# How a nanobody meets FeoA

The starting design is a nanobody that sits against its target using CDR2, CDR3, a little of CDR1 and a patch of framework. The target is the iron transport protein FeoA from Bacillales.

Target sequence: MILTDIHAGQKARITNTNMMSELVQRRLLDFGIMEGTLIKIKRILPLGGPIAIEAEGQLIGIRRCDAKMMRVEIV

Starting nanobody: EVQLVESGGGLVQPGGSLTLSCAASGFTISRNLMAWYRQAPGKKRELVAFITTKSGPEYMDSVKGRFTISRDNAKNSVYLQMNSLRAEDTAVYYCAAYIFRREPESWGQGTLVTVSS

Computed backbone of the complex, before any changes:
């Protein structure tokens, strides 16, 4: 399933980032976020806004178009 | 009390520039998600740009390369530098904040930008 399938408050594990652009993958790696990382969805901001997640103790915003390219599994 | 106050809107010619400011009070912006949205006449409010502490700025595609979001933590303020303005950029621009554990997100009252010859 993709990150946009997950609801606020749920936890998930990142399973695949290969479809994301190299720039996005690089930014995630700079935060220590990669395949296998556990994330928690904190808020889906309204009106096409970003998805706010908590990962590695940090609040991170992801554009919805990028989130559609991230595969996850609920844990 | 959380408040977001936008300023800097006005009338500008196509191709012109404006800088919008959002002064925040009641929280510090440094660790929170800050965003600009806009609402054009007759349209739904839409995301323009956002920034967090560690991730770089992100933009909707239609403004990428023309708009720059930035922040000044010392002034507790967020800015939107708008260049190469077009008529389609005419809208009320809103500052928004997602403050960790303070749901729902907070909104400012908006500042009007009109791009017209």
């Amino acid at each position: 399933m993709i990150l946009t399938d997950i609801h606020a408050g749920q936890k998930a594990r990142i399973t695949n980032t290969n479809m994301m652009s190299e720039l996005v993958q690089r930014r995630l790696l700079d935060f220590g976020i990669m395949e296998g990382t556990l994330i928690k969805i904190k808020r889906i901001l309204p009106l096409g806004g970003p998805i706010a997640i908590e990962a590695e103790g940090q609040l991170i915003g992801i554009r919805r178009c990028d989130a559609k390219m991230m595969r996850v599994e609920i844990v | 009390e959380v408040q977001l106050v936008e300023s800097g809107g006005g009338l500008v010619q196509p191709g012109g520039s404006l800088t919008l400011s959002c002064a925040a009070s009641g929280f510090t912006i440094s660790r929170n998600l800050m965003a600009w949205y806009r609402q054009a006449p007759g349209k739904k409010r839409e995301l323009v740009a956002f920034i967090t502490t560690k991730s770089g700025p992100e933009y909707m595609d239609s403004v990428k390369g023309r708009f720059t979001i930035s922040r000044d933590n010392a002034k507790n303020s967020v800015y939107l530098q708008m260049n190469s303005l077009r008529a389609e950029d005419t809208a009320v621009y809103y500052c928004a904040a997602y403050i960790f554990r303070r749901e729902p997100e907070s909104w400012g009252q908006g500042t009007l930008v009109t791009v017209s010859s």

The nanobody's CDR2 lies across a target strand at G61 and I62, reaching helix residues R27 and F31 and loop residue R63. CDR3 covers the target strands around R43 and L59, while the framework meets the target's P46 to P50 stretch. Numbering is sequential along each chain, with no antibody scheme applied.

All structures and outcomes here are computed predictions about the interface, not measurements. Each step makes replacements in the reference, meaning the best design so far.

## The CDR3 face and the CDR2 edge

Q: Binder Y98 rests against target K42, R43, L45, A52 and L59. Is Y98I likely to make the binder stickier?

A: No, likely less sticky. The variant has no reliable pose, but isoleucine probably cannot span this strand surface as the broad tyrosine ring does. Y98 stays.

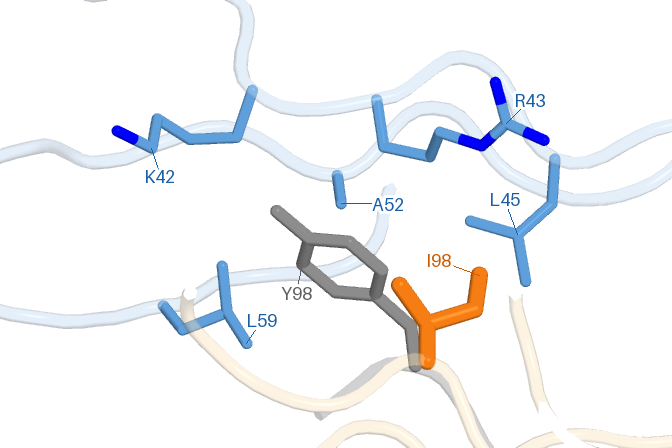
Y98I overlaid on the reference pose near target K42, R43, L45, A52 and L59, with the old side chain gray, the new one orange and target residues blue. Dashes in these pictures mark polar contacts in a single prediction; the discussion ignores those that don't recur across predictions.

Q: Binder S55 touches target F31, while binder E105 forms a salt bridge with target R43 and leans on P46. Would S55M/E105Y set the binder back?

A: Yes, predicted binding worsens, and the pair is dropped. No dependable pose emerges. Losing the salt bridge is a plausible cause, though the larger side chain at 55 could also contribute.

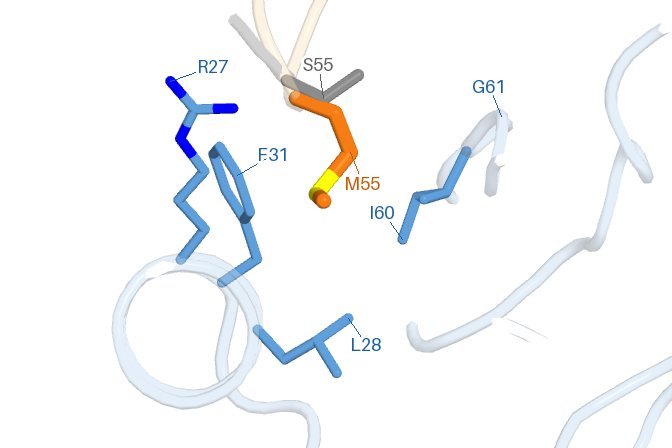
S55M beside target R27, L28, F31, I60 and G61.

Q: Binder E58 pairs with target R27 and R63, close to the like-charged D66, and binder F100 lies against target K42. Does E58D/F100I give better affinity than the reference?

A: Yes, better predicted affinity, and this becomes the reference. D58 keeps both salt bridges and remains near target D66. I100 meets target L59 instead of K42, while binder K54 leaves target F31. A smaller residue may suit position 100, but neither replacement can be credited alone.

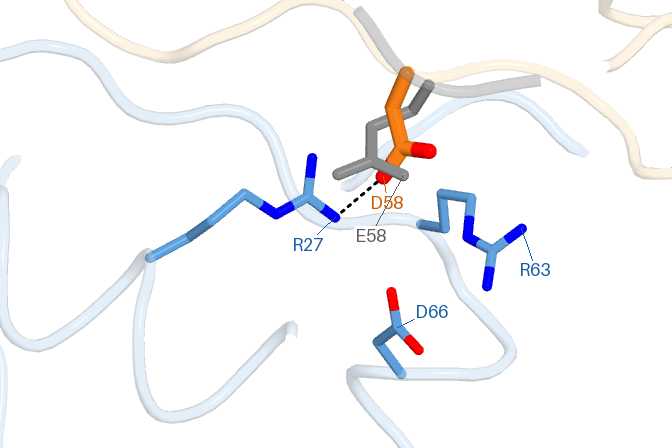
E58D among target R27, R63 and D66.

Q: Binder K54 now rests on target Q58. Does the K54V variant bind more tightly or more loosely than the reference?

A: More loosely, by prediction, so K54 stays. Valine finds the target's hydrophobic L28, F31 and I60, but binder D58 loses its bridge to R27, binder F50 leaves I62 and binder Y98 leaves K42. The local gain seems to cost the fit elsewhere.

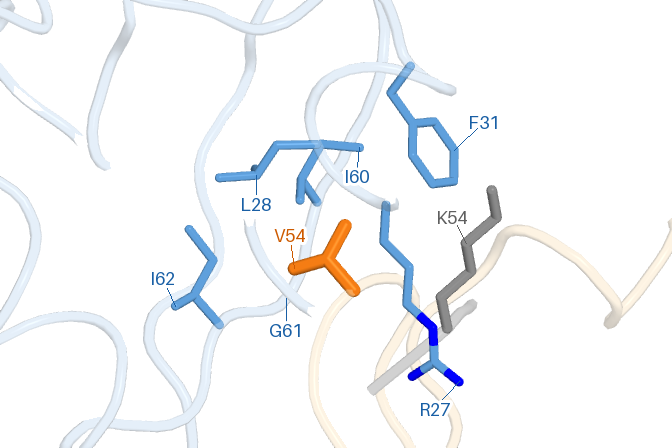
K54V near target R27, L28, F31 and I60, with the old binder overlaid on the new pose.

## The aromatic contacts on the strands

Q: Binder F50 covers target P50, G61, I62 and R63, and binder Y98 spans the patch around target L45 and A52. Does F50T/Y98L hurt binding?

A: Yes, predicted binding suffers badly, and both rings stay. The variant cannot be placed with confidence. Shrinking two broad side chains at once probably removes too much packing.

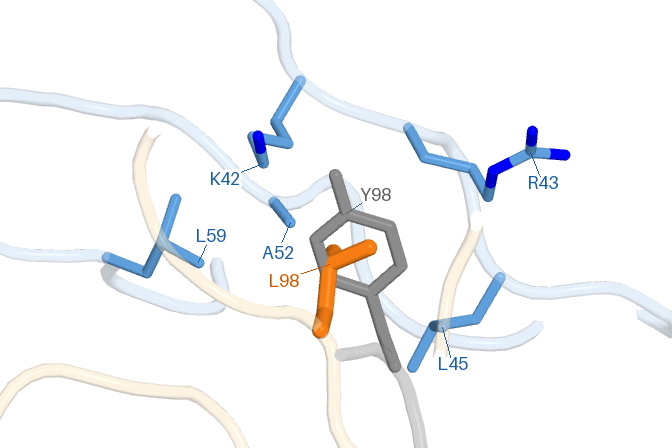
Y98L against target K42, R43, L45, A52 and L59.

Q: Binder Y98 lies on that same strand patch, while binder P104 only grazes target R43. Which direction does binding move with Y98I/P104Y?

A: Sharply downward in the prediction, so the reference stands. I98 holds target R43, L45 and L59 but misses K42 and A52, and Y104 still only grazes R43. Binder I100 and K54 gain contacts, while binder Y37, F50 and D58 lose some. This fits a need for tyrosine's reach, although P104Y may add its own penalty.

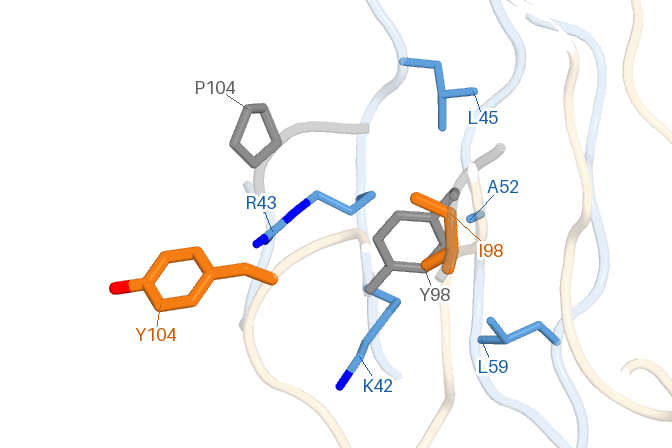
Y98I/P104Y with target K42, R43, L45, A52 and L59.

## Around the target's arginines

Q: Binder E105 pairs with target R43 and touches P46. Is E105M likely to make the binder stickier?

A: No, likely far less sticky, and E105 stays. There is no trustworthy pose to inspect. Methionine offers similar length without the charge, which suggests that the salt bridge matters.

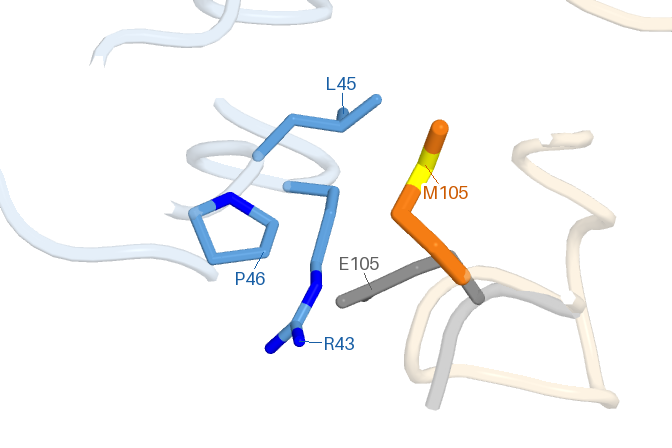
E105M overlaid on the reference pose beside target R43, L45 and P46.

Q: Binder Y59 hydrogen-bonds to target R63 through its backbone. Would Y59D be a step backward?

A: Yes, predicted binding worsens greatly, so Y59 stays. No convincing pose appears. The backbone bond does not explain the loss, since aspartate could make it too; the ring may instead support the nanobody's own structure.

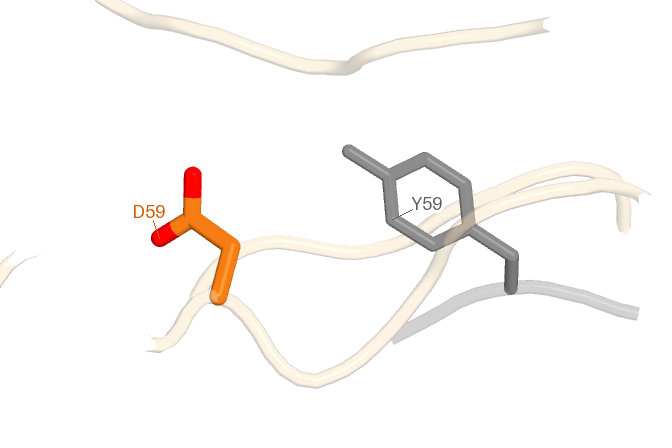
Y59D overlaid on the reference pose, with no target residue near enough to draw.

Q: Binder T52 skims target L59, I60 and G61, and binder D58 bridges target R27 and R63. Does T52V/D58E give better affinity than the reference?

A: No, about equal predicted affinity, and the reference is kept. V52 settles against target L59 and I60. E58 keeps the bridge to R27 and still touches R63, but no longer pairs with its charge. A gain and a loss may be cancelling.

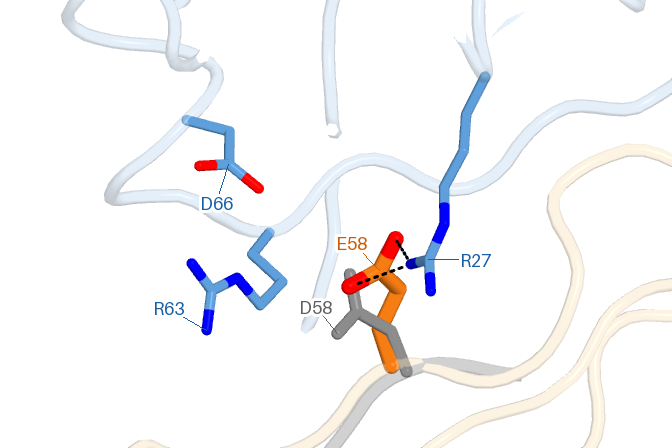
D58E among target R27, R63 and D66.

Q: Binder S55 lies against target F31, and binder D58 holds target R27 and R63. Does S55D/D58P bind more tightly or more loosely?

A: Far more loosely, by prediction, and neither replacement is kept. The pose is uncertain. Proline removes the charge that paired with the arginines and constrains the backbone, while D55 brings a charge beside a hydrophobic ring. Either could be responsible.

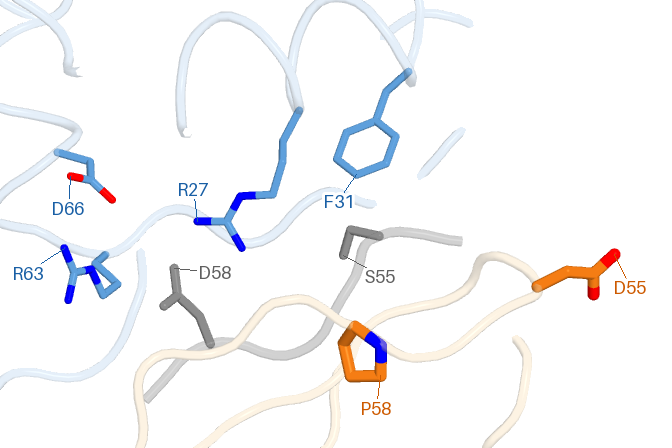
S55D/D58P overlaid on the reference pose with target R27, F31, R63 and D66.

## Along the CDR3 loop

Q: Binder I100 contacts target L59, and binder E103 leans on target R43. Does I100V/E103D hurt binding?

A: No, it is predicted to help, and this becomes the reference. Both side chains are shorter, and they now only brush those same partners. The contacts do not explain the gain, and the two replacements cannot be separated.

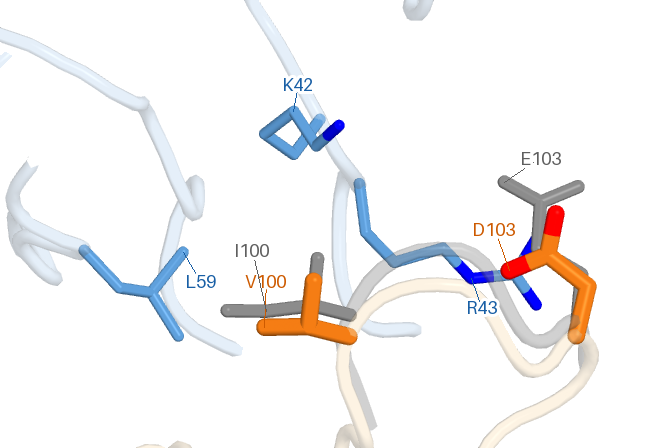
I100V/E103D near target K42, R43 and L59.

Q: Binder V100 makes only glancing contact with target L59. Which direction does binding move with V100W?

A: Steeply downward in the prediction, so V100 stays. Tryptophan reaches both E54 and L59 on the target, so lack of contact is not the explanation. Its bulk may be hard for this loop to accommodate.

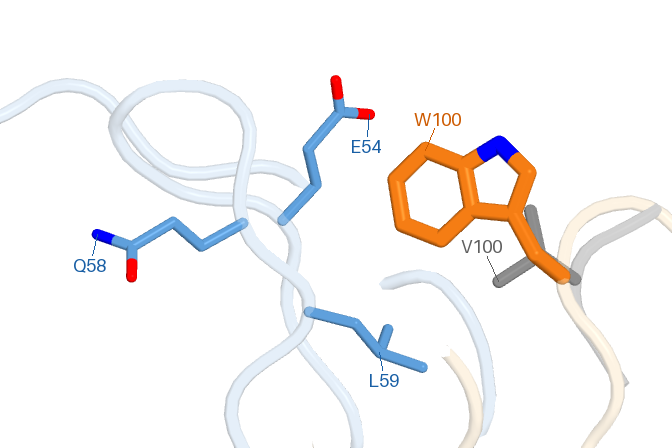
V100W beside target E54, Q58 and L59.

Q: Binder P104 scarcely reaches target R43. Is P104G likely to make the binder stickier?

A: Yes, likely much stickier, and it joins the reference. Glycine itself hardly meets R43, and the gains appear elsewhere. Binder V100 settles on target L59, binder K54 reaches target I60, and the backbone of binder S55 hydrogen-bonds to target R27. Trading rigid proline for flexible glycine may let the whole nanobody seat better.

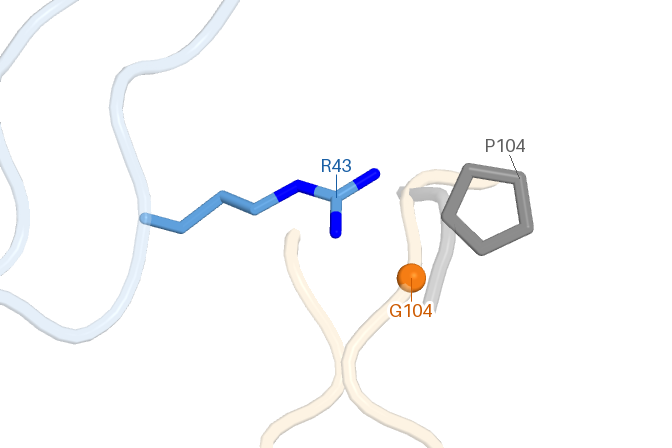
P104G next to target R43.

## CDR2, from the strand to the helix

Q: Binder F50 covers target P50, G61, I62 and R63, and the backbone of binder P57 hydrogen-bonds to target R27. Would F50M/P57E set the binder back?

A: Yes, predicted binding worsens greatly, and the pair is dropped. M50 keeps the same partners, but E57 makes no lasting contact. Binder S55 loses target R27 and F31, and binder K54 loses target I60. Proline may have held CDR2 in shape, though the missing ring could matter too.

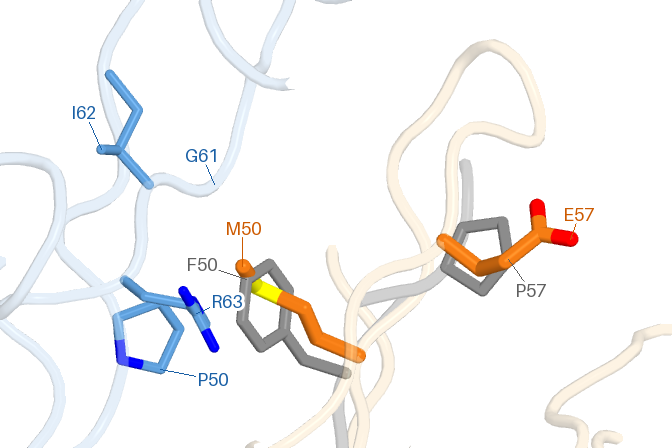
F50M/P57E with target P50, G61, I62 and R63.

Q: Binder R31, in CDR1, just brushes target L59, while binder F50 sits over target P50 and G61 to R63. Does R31W/F50A give better affinity than the reference?

A: No, far poorer predicted affinity, so the reference stands. No reliable pose is found. Alanine probably leaves a gap where the ring was, but the tryptophan's share is unknown.

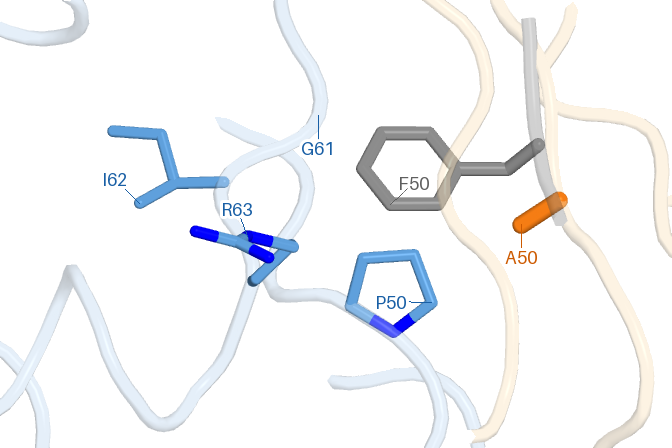
F50A facing target P50, G61, I62 and R63.

Q: The ring of binder F50 meets target P50, G61, I62 and R63 through packing alone. Does F50Y bind more tightly or more loosely?

A: Far more loosely, by prediction, and F50 stays. Tyrosine hydrogen-bonds to the backbone of target G61 and R63 but leaves I62. Binder S55 and Y59 lose their backbone bonds to target R27 and R63, respectively. Making room for the hydroxyl seems to disturb more than its new bonds repay.

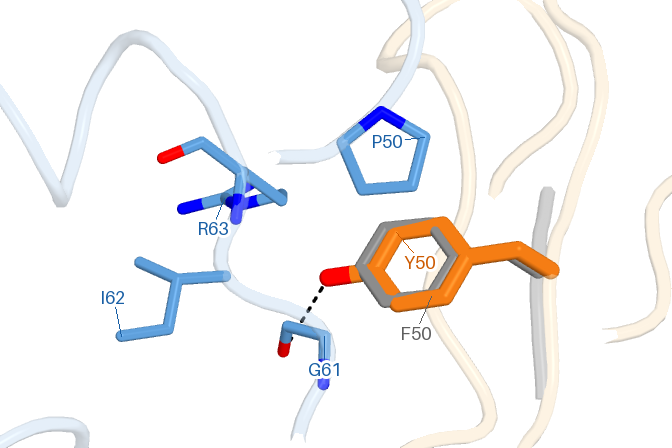
F50Y facing target P50, G61, I62 and R63.

Q: Binder L33, in CDR1, touches target P50, and binder K54 now lies along target F31, Q58 and I60. Does L33F/K54I hurt binding?

A: Yes, predicted binding suffers heavily, and neither is kept. F33 adds target L45, A52 and L59, while I54 meets L28, F31 and I60 and makes a backbone bond to R27. The pose shifts, however, and the framework loses contacts with target L47 and G49. The new packing may pull the nanobody off that support.

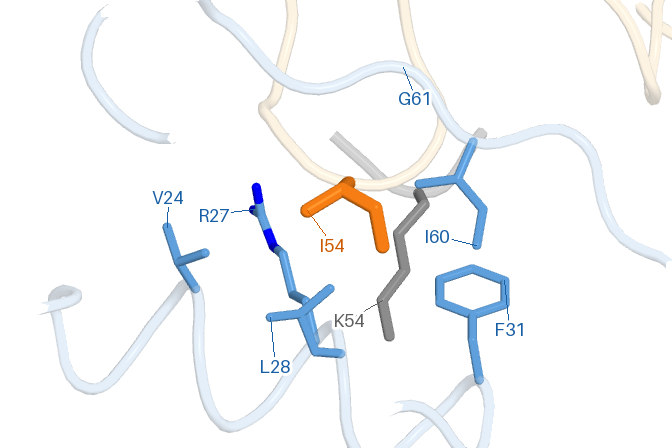
K54I near target V24, R27, L28, F31 and I60, with the old binder overlaid on the new pose.

Q: Binder K54 contacts target F31, Q58 and I60, and binder D103 now holds target R43 by a salt bridge and a backbone hydrogen bond. Which direction does binding move with K54L/D103S?

A: Far downward in the prediction, so the reference stands. L54 nestles among target R27, L28, F31, I60 and I62, but S103 has no stable partner. The nanobody shifts, its L33 leaving target P50 and its Y37 leaving target P46 and L47. Both the shift and the lost charge pair could contribute.

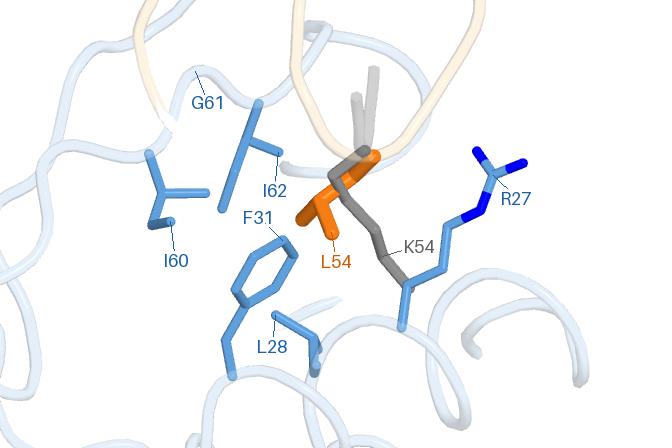
K54L near target R27, L28, F31, I60 and I62, with the old binder overlaid on the new pose.

## What FeoA wants from a binder

The best design carries E58D/F100V/E103D/P104G relative to the start. It is predicted to bind far better, with a confidently modelled interface.

Final nanobody: EVQLVESGGGLVQPGGSLTLSCAASGFTISRNLMAWYRQAPGKKRELVAFITTKSGPDYMDSVKGRFTISRDNAKNSVYLQMNSLRAEDTAVYYCAAYIVRRDGESWGQGTLVTVSS

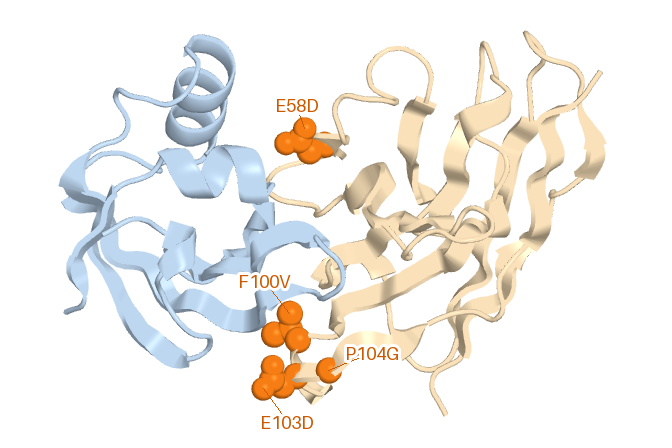
The final complex, with the target pale blue, the binder pale orange and side chains that differ from the start as orange spheres.

The predictions favor aromatic anchors on the target's strands: binder F50, without an added hydroxyl, over target P50 and G61 to R63, and binder Y98 across the patch around target L45, A52 and L59. Binder L33, Y37, R45, L47 and W107 support them along the target's P46 to P50 stretch.

Around that core, they favor acidic side chains facing arginines. Binder D58 pairs with target R27 and R63, binder D61 with R63, and binder D103 and E105 with R43. In CDR3, the favored combination is a compact hydrophobic residue at 100 and glycine at 104. In CDR2, it keeps S55, P57 and Y59, whose backbones bond to target R27 and R63.

The predictions argue against shrinking the anchors, removing those acids, or placing tryptophan at 100. They also favor keeping lysine at binder position 54: every variant with a hydrophobic replacement there gains contact with the target helix, loses contacts elsewhere and fares worse. On this target, extra local packing appears useful only if the rest of the nanobody stays seated.